An aspartate on a loop of the target, a DUF2087 domain-containing protein from Cohnella, marked the site studied here. Tyrosines from CDR1 and CDR2 of the starting nanobody converged on it, while the rest of the binder's footprint spread over nearby helices and loops. All structures and outcomes were computational, with each verdict drawn from a predicted interface rather than an assay.

Target sequence: MNKFEERFPVTDRERSDLIQRFFPKGPDGPLSHIPKKEKRKLVVLRHLADTFEPGKRYTEKEVNEALKARFEDHATLRRNLIDYRFMDREPNGSHYWLRTTDAAERGEPERG

Starting nanobody: QVQLQESGGGLVQAGGSLRLSCAASGSKFSIYVMGWYRQAPGKQRELLASIYRSGTTAYADSVKDRFTISRDNAKNTVYLQINSLKPEDTAVYYCNSIRKISPSVKENYWGQGTQVTVSS

Co-folded model of the target and the binder:
């Protein structure tokens, strides 16, 4: 759980209801739209981030293809995953990975 | 590489309850989603409930008010609480786990199943 999620606690029932709402064809299907409310957006982004394997590195193309299957504006999703600290990337954007609680050990400053 | 072992099945009277358990063992890798299925004689295997790594759950309409899926990550175990049992719930219940090799490629792992028999 990252610092944004800690400000918006969510029960398992509430999480499941939101996922059913924003993924009307099932949790592995398309996203209907990006939520405007931050709490709901964080729930959606966590769910999408969990489709990536921890400890694995991806090219931007691989990330785009995965997100394009979920929502047409995959660039906005990719940006949100970085901005809300679900994923990290190299400064040049060559590779992406799931963010872990070890960001301080890599010497990268935390935002927020 | 993942091994799944179901337990907790048995004979129960209509209106009763059972708690099924599915213990995962084997290689240490991230499981994306675990689920419970059942198959009655002469019928297709059906998905009953799923629990995602985030804690998100989903249920088939036929069972959503009587069945509850939960997980204990420390024990690598998933549970299915099945309440208000009816004779039509009689089936073999299977645990399934899914690992994503890539965002579009997945591996499925299945247990051997546990029998649930509901008498009238």
């Amino acid at each position: 759980m990252n610092k944004f999620e800690e400000r918006f606690p969510v029960t398992d029932r509430e999480r499941s209801d939101l996922i059913q709402r924003f993924f009307p064809k099932g949790p592995d299907g398309p996203l209907s739209h990006i939520p405007k409310k931050e709490k709901r957006k964080l729930v959606v982004l966590r769910h999408l981030a969990d489709t990536f394997e921890p400890g694995k590195r991806y090219t931007e193309k691989e990330v785009n293809e995965a997100l394009k299957a979920r929502f047409e504006d995959h660039a906005t999703l990719r940006r949100n995953l970085i901005d809300y600290r679900f994923m990290d990337r190299e400064p040049n954007g060559s590779h992406y990975w799931l963010r872990t609680t070890d960001a301080a050990e890599r010497g990268e400053p935390e935002r927020g | 590489q993942v091994q799944l072992q179901e337990s907790g099945g048995g004979l129960v009277q209509a209106g009763g309850s059972l708690r099924l358990s599915c213990a995962a063992s084997g290689s240490k890798f991230s499981i994306y989603v675990m689920g419970w299925y059942r198959q009655a004689p002469g019928k297709q295997r059906e998905l009953l409930a799923s629990i995602y790594r985030s804690g998100t759950t989903a249920y088939a309409d036929s069972v959503k008010d009587r069945f509850t899926i939960s997980r204990d990550n420390a024990k690598n175990t998933v549970y299915l609480q099945i309440n208000s049992l009816k004779p039509e719930d009689t089936a073999v219940y299977y645990c399934n786990s899914i690992r994503k090799i890539s965002p579009s490629v997945k591996e499925n792992y299945w247990g051997q199943g546990t029998q649930v028999t509901v008498s009238s």

Residues are numbered sequentially along each chain, not by an antibody scheme. Each step mutated the best design so far, initially the starting nanobody, and was compared with it.

Step 1 changed Arg99 to Asp and Pro103 to Ile, both in CDR3. Arg99 had formed a salt bridge with target Glu53, and Pro103 had rested against target Phe52, Tyr58 and Ala66. Predicted binding was greatly reduced, and the binder could not be placed reliably. Aspartate would face Glu53 with a like charge, and losing proline could loosen the loop, but the two effects were not separated.

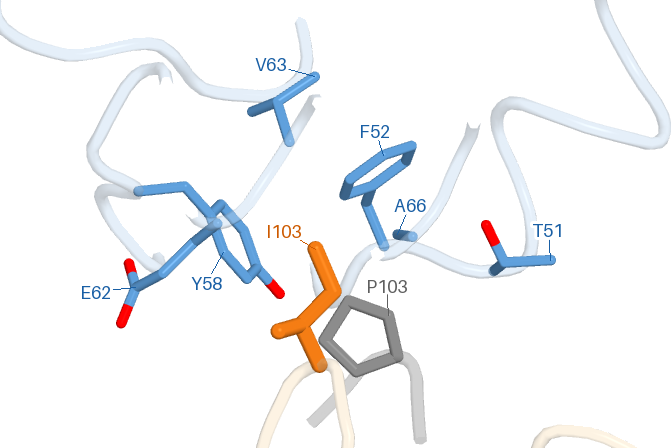
Pro103 to Ile near target Phe52, Tyr58 and Ala66, with the old side chain in gray, the new one in orange and target residues in blue. In every panel, a dashed line is a polar contact in that particular model; the text goes by what most predictions agree on, which may be fewer bonds.

Step 2 combined Gly55 to Val in CDR2 with Ser102 to Asn in CDR3. Gly55 had only grazed target Asp12, Arg15 and Ser16, and Ser102 had no consistent partner. The modelled interface deteriorated sharply, leaving no dependable pose. The old contacts did not explain this, although a valine, branched close to the backbone, may fit poorly in the CDR2 turn.

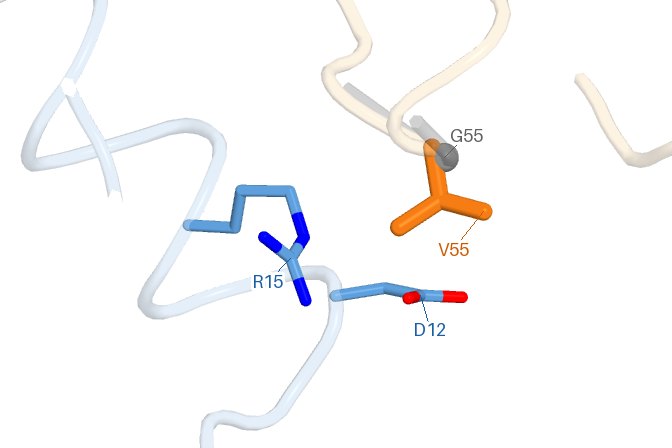
Gly55 to Val, overlaid on the earlier pose beside target Asp12 and Arg15.

In step 3, Arg53 to Pro in CDR2 accompanied Ile101 to Val in CDR3. Arg53 had hydrogen-bonded to the backbone of target Asp50 and Phe52 and lain against Asp50 and Pro54, while the backbone of Ile101 had bonded to target Lys56. The pair was expected to hurt badly, and no trustworthy complex emerged. Proline has neither the reach nor the hydrogen-bond donors of arginine, making it the likelier cause.

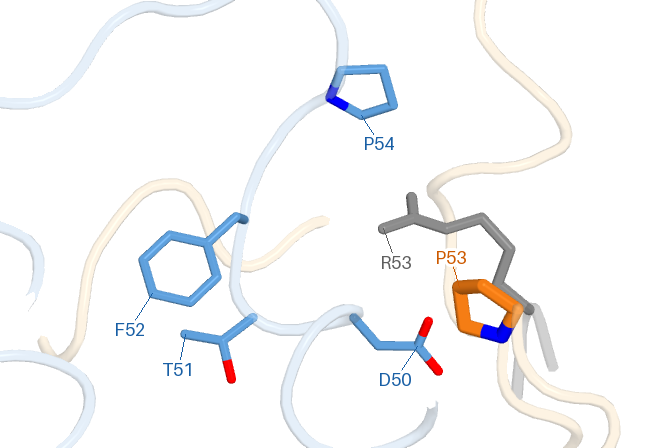
Arg53 to Pro beside target Asp50, Phe52 and Pro54.

Step 4 changed Tyr32 to Met in CDR1 and Tyr52 to His in CDR2. Both tyrosines had hydrogen-bonded to target Asp28, the loop aspartate. Tyr32 had also leaned on target Asp50 and Thr51, and Tyr52 on Pro27, Asp28 and His47. Predicted binding fell steeply, and the binder's position became uncertain. Neither replacement could probably both cover the same surface and deliver a hydrogen bond to the carboxylate.

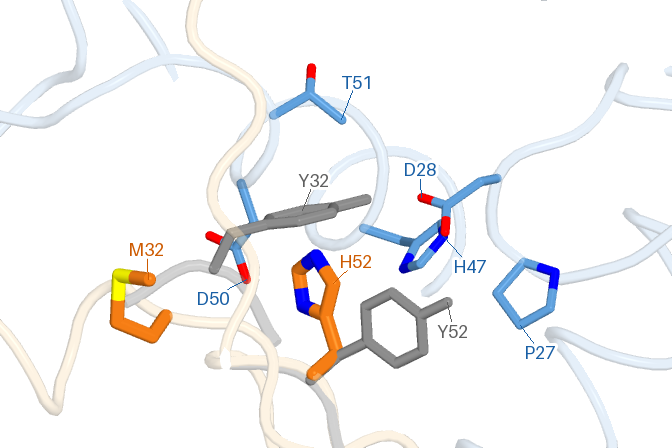
Tyr32 to Met and Tyr52 to His, overlaid on the earlier pose near target Pro27, Asp28, His47 and Thr51.

Step 5 paired Ser54 to Ala in CDR2 with Pro103 to Leu. The backbone of Ser54 had bonded to target Asp50, and Pro103 had occupied the patch around target Tyr58. The modelled interface deteriorated. Ala54 kept the backbone bond and touched target Arg46, but Leu103 left the patch and merely brushed target Asp28, and binder Tyr32 lost target Thr51. This suggested that proline had helped hold CDR3 in place.

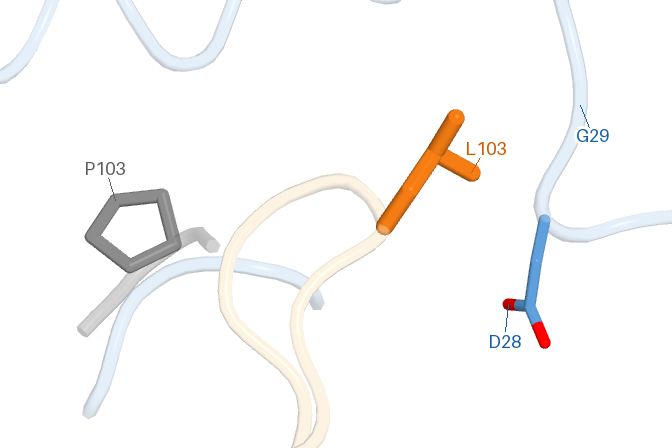
Pro103 to Leu near target Asp28 and Gly29, with the old binder overlaid on the new pose.

Step 6 tested Gly55 to Arg with Ile101 to Leu. The glycine had lain just within reach of target Asp12, Arg15 and Ser16, and the isoleucine had bonded to target Lys56 through its backbone. Predicted binding was essentially unchanged, and the mutations were not kept. Arg55 formed a salt bridge with Asp12, perhaps too exposed to add much. Leu101 retained the Lys56 bond, as might be expected of a main-chain contact.

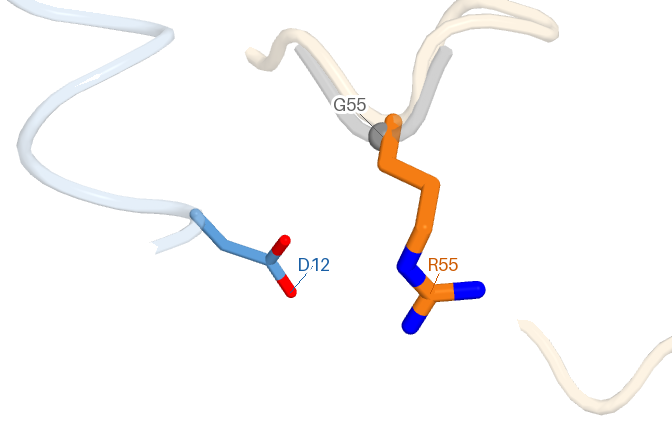
Gly55 to Arg beside target Asp12.

Step 7 brought Gly55 to Val together with Ser102 to Arg. Glycine had made only faint contact around target Asp12 and Arg15, and serine none that persisted. These mutations were expected to hurt severely, and they gave no settled pose. Since position 55 had accepted arginine, its shape probably mattered more than its size. However, both valine variants also replaced Ser102, so either position could have been responsible.

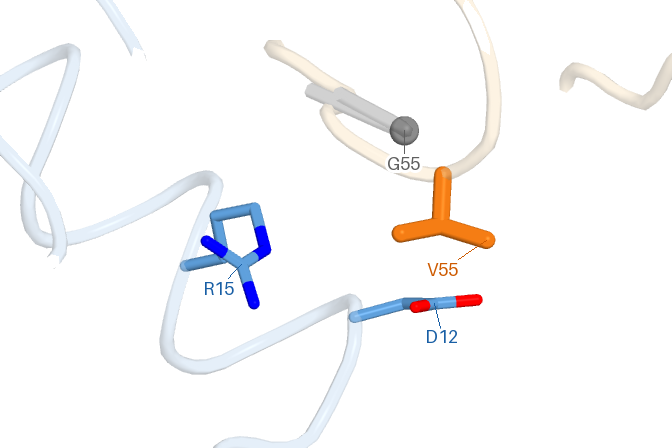
Gly55 to Val near target Asp12 and Arg15.

Step 8 changed Thr56 to Val in CDR2 and Ile101 to Pro. Thr56 had sat against target Ile19, and Ile101 had supplied the backbone bond to target Lys56. Predicted binding was improved, and this variant became the best design so far. Val56 contacted target Arg15 and Pro27 as well as Ile19, while Pro101 preserved the Lys56 bond. Exchanging a hydroxyl for a methyl plausibly suited this largely nonpolar spot, and proline may have stiffened CDR3, though neither was tested alone.

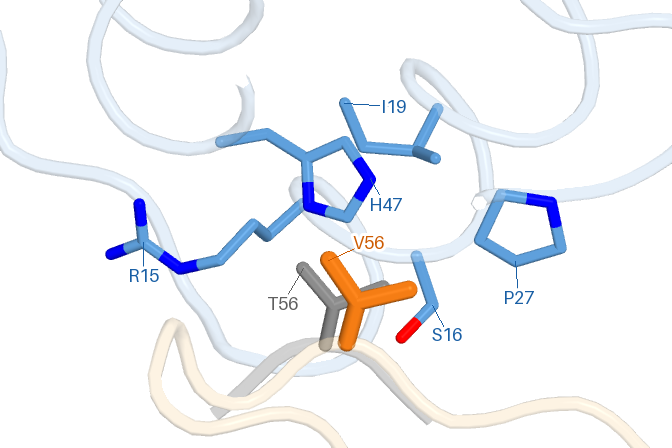
Thr56 to Val among target Arg15, Ile19 and Pro27.

With Val56 and Pro101 carried forward, step 9 made Gly55 to Ser and Thr57 to Val in CDR2. Gly55 had skimmed target Arg15 and Ser16, and Thr57 had hydrogen-bonded to Ser16 through both backbone and side chain. The modelled interface deteriorated greatly. The pose shifted, with Ser55 against Arg15 and Val57 against target Ile19, Pro27 and His47, while binder Tyr32 and Arg53 no longer rested on target Asp50. The Ser16 bonds, now absent, may have kept CDR2 in register.

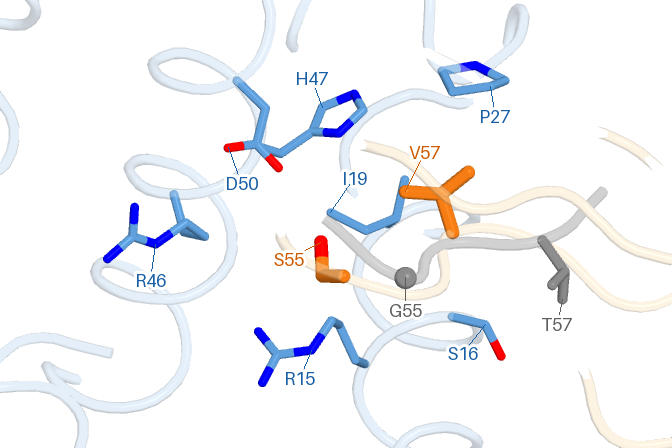
Gly55 to Ser and Thr57 to Val near target Arg15, Ser16, Ile19 and Pro27.

Step 10 introduced Phe29 to Lys in CDR1 and Ser102 to Tyr. Phe29 had marginal contact with target Pro54, as did Ser102 with target Lys56 and Tyr58. Predicted binding was reduced. Lys29 found no regular partner, whereas Tyr102 hydrogen-bonded to target Tyr58 and the backbone of Glu65 and Ala66. Meanwhile binder Pro101 lost its Lys56 bond, and Pro103 lost target Phe52 and Ala66. The large ring appeared to gain its contacts at its neighbours' expense.

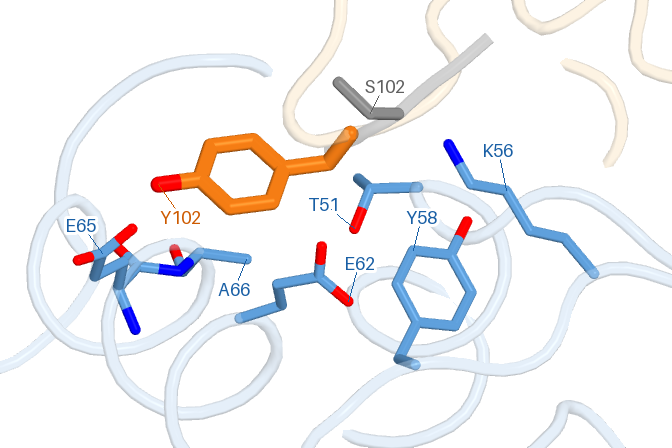
Ser102 to Tyr near target Lys56, Tyr58, Glu65 and Ala66.

Step 11 changed Arg99 to Val and Lys100 to Ser in CDR3, where arginine had paired with target Glu53 and lysine had lain against target Thr51. This combination was expected to hurt. Val99 made no lasting contact, and Ser100 scarcely reached Glu53. Binder Arg53 switched its salt bridge from target Asp50 to Glu53, and binder Ser30 also bonded to Glu53. That rearrangement apparently did not make up for shortening both side chains.

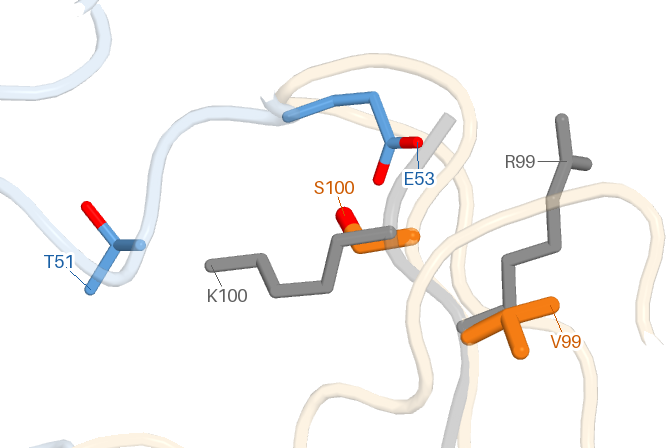
Arg99 to Val and Lys100 to Ser beside target Thr51 and Glu53.

In step 12, the mutations were Arg53 to Thr and Ser102 to Thr. Arg53 had bonded to the target backbone at Asp50 and Phe52, touched Pro54 and, in this design, formed a salt bridge with Asp50. Ser102 had grazed target Lys56 and Tyr58. The modelled interface deteriorated drastically, with no well-defined placement. Threonine at 53 was probably too short to reach the backbone carbonyls, although position 102 may have contributed.

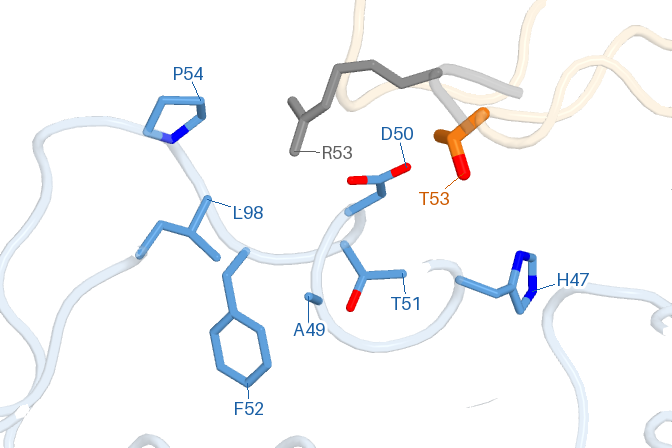
Arg53 to Thr near target Asp50, Phe52 and Pro54.

Step 13 joined Tyr32 to His with Arg53 to Leu. Tyr32 had spanned target Asp28, Asp50 and Thr51, and Arg53 had engaged the target stretch from Asp50 to Pro54. Predicted binding dropped sharply, and the pose was unresolved. Histidine is shorter than tyrosine, and the leucine side chain cannot donate hydrogen bonds, so both probably left this acidic surface short of partners.

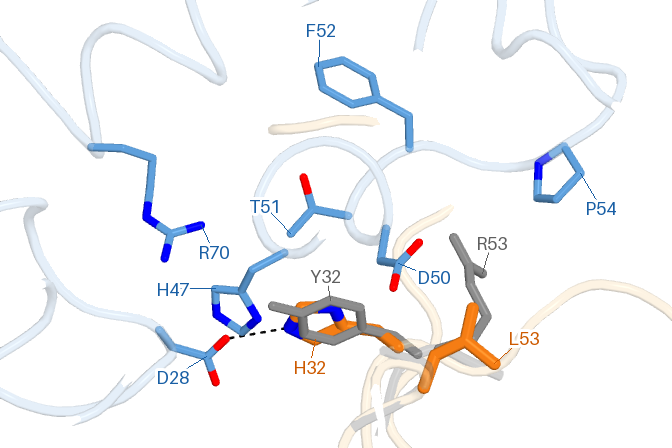
Tyr32 to His and Arg53 to Leu near target Asp28, Asp50, Thr51 and Phe52.

Step 14 changed Ser54 to Arg and Val56 to Asn. In the best design so far, Ser54 had hydrogen-bonded to target Arg15, His47 and Asp50, and Val56 had nestled against target Arg15, Ile19 and Pro27. The pair was expected to hurt greatly, and no credible pose was obtained. Arginine may have been crowded and repelled by Arg15, while asparagine would put a polar amide on a nonpolar patch.

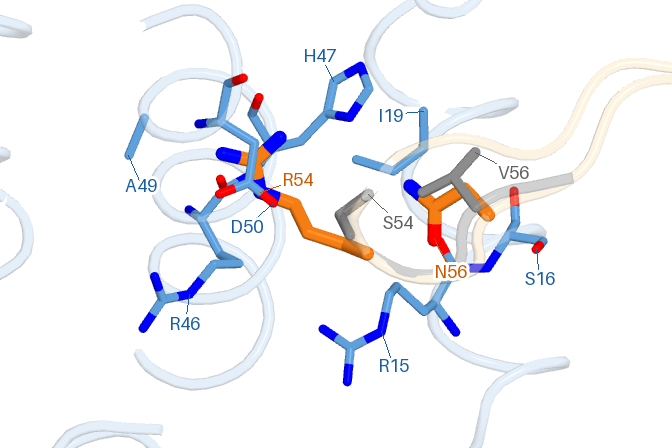
Ser54 to Arg and Val56 to Asn, overlaid on the earlier pose near target Arg15, Ile19, His47 and Asp50.

Step 15 combined Arg99 to Gly with Ser102 to Lys. Arg99 had held the salt bridge to target Glu53, and Ser102 had sat at the edge of target Lys56 and Tyr58. Predicted binding was much reduced. Neither new residue engaged the target consistently, binder Arg53 lost its salt bridge to target Asp50, and binder Pro103 lost target Ala66. The missing Glu53 pairing was a likely cause, perhaps compounded by a floppier loop and a positive charge near Lys56.

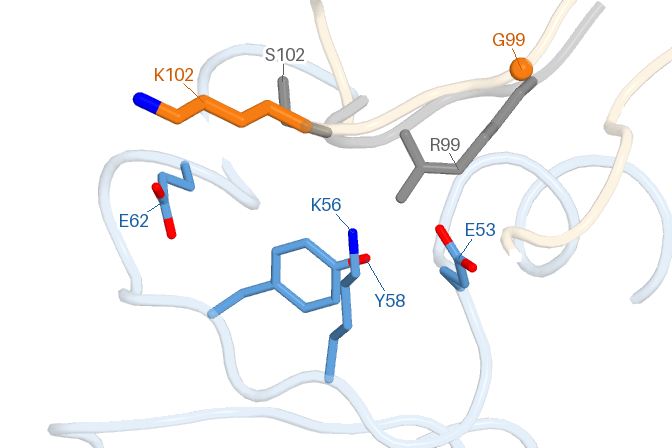
Arg99 to Gly and Ser102 to Lys near target Glu53, Lys56 and Tyr58.

Step 16 made Tyr52 to Val and Val56 to Ile. Tyr52 had covered target Pro27 and His47 while bonding to Asp28, and Val56 had contacted target Arg15, Ile19 and Pro27. The modelled interface deteriorated severely, and the binder had no clear position. Losing the ring and hydroxyl at 52 seemed a likelier explanation than adding one carbon at 56.

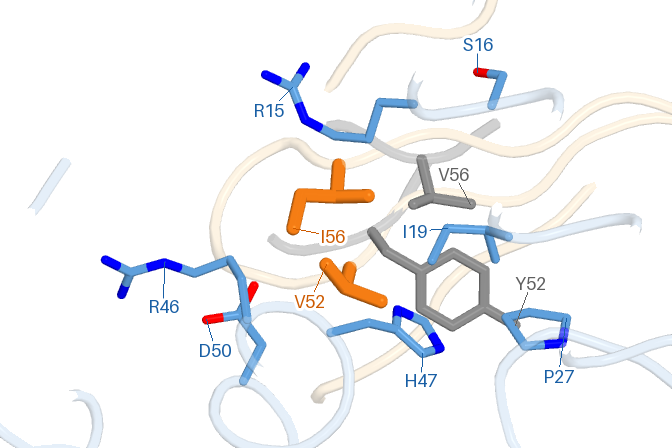
Tyr52 to Val and Val56 to Ile near target Arg15, Ile19, Pro27 and His47.

Step 17 paired Tyr32 to Ile with Lys100 to Arg. Both old residues had touched target Thr51, and Tyr32 had also met Asp50 and hydrogen-bonded to Asp28. Predicted binding was far weaker. Ile32 retained only Thr51, and Arg100 made just glancing contact with Thr51 and target Glu53. The lost Asp28 bond probably mattered, consistent with the other variants lacking Tyr32.

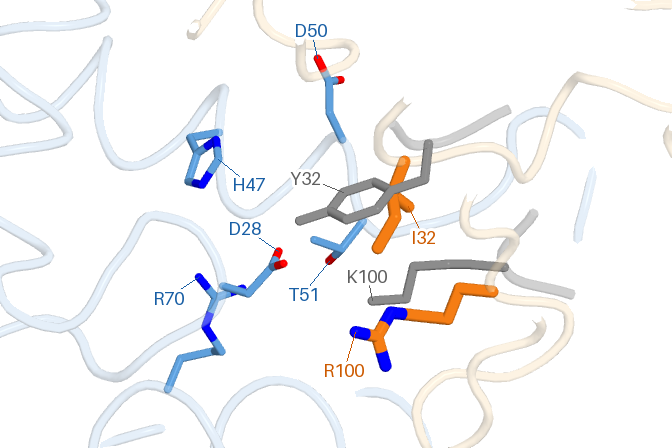
Tyr32 to Ile and Lys100 to Arg near target Asp28, Asp50 and Thr51.

Step 18 changed Val33 to Lys in CDR1 and Lys100 to Leu. Val33 had no consistent target contact, and Lys100 had lain against target Thr51. The modelled interface improved, and both mutations were kept. Lys33 formed a salt bridge with target Asp28, and Leu100 maintained the Thr51 contact. Binder Pro103 exchanged target Phe52 for Glu62, while binder Arg53 gave up target Pro54 and its salt bridge to Asp50. A positive charge beside Asp28 and a nonpolar partner for Thr51 could each have helped, but their shares were unknown.

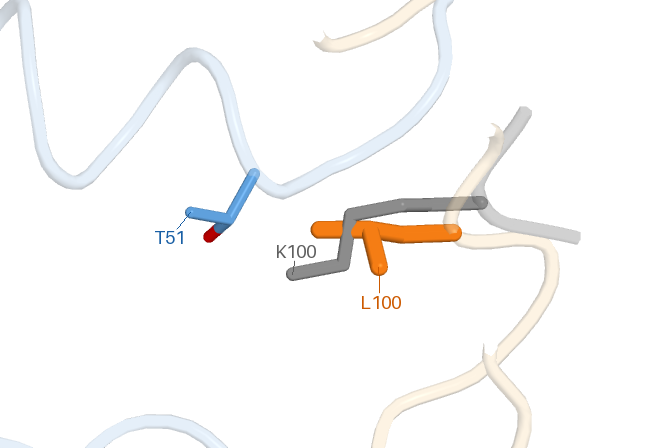
Lys100 to Leu beside target Thr51.

This variant was the best design overall, carrying Val33 to Lys, Thr56 to Val, Lys100 to Leu and Ile101 to Pro. Its interface was modelled with confidence, and its predicted binding was greatly improved over the start.

Final nanobody: QVQLQESGGGLVQAGGSLRLSCAASGSKFSIYKMGWYRQAPGKQRELLASIYRSGVTAYADSVKDRFTISRDNAKNTVYLQINSLKPEDTAVYYCNSIRLPSPSVKENYWGQGTQVTVSS

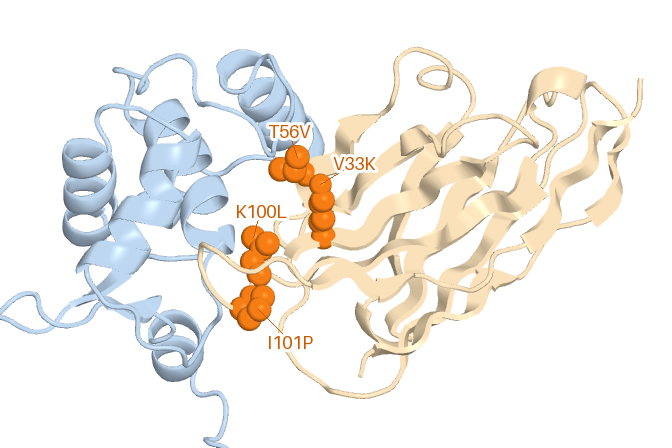
The whole final complex, with the target in pale blue, the binder in pale orange and side chains that differ from the start as orange spheres.

Because mutations came in pairs, the preferences at single positions remained inferences. The predictions favored surrounding target Asp28 with tyrosines at binder positions 32 and 52 and a lysine at 33. They favored long, positive side chains along the target's Asp50 to Glu53 stretch, with binder Arg53 bonding to the backbone and Arg99 pairing with Glu53. Nonpolar side chains suited position 56, against target Arg15 and Ile19, and position 100, against target Thr51, while a threonine at 57 held target Ser16. In CDR3, the favored arrangement was a proline at 101, bonding to target Lys56 through its backbone, and another at 103, lying on target Tyr58, Glu62, Glu65 and Ala66.

The predictions disfavored every variant that replaced Tyr32, Tyr52, Arg53, Ser54, Thr57, Arg99 or Pro103, as well as those with valine or serine at 55 or anything larger than serine at 102. They favored keeping those positions as they were and treating added contacts with caution when existing ones were displaced.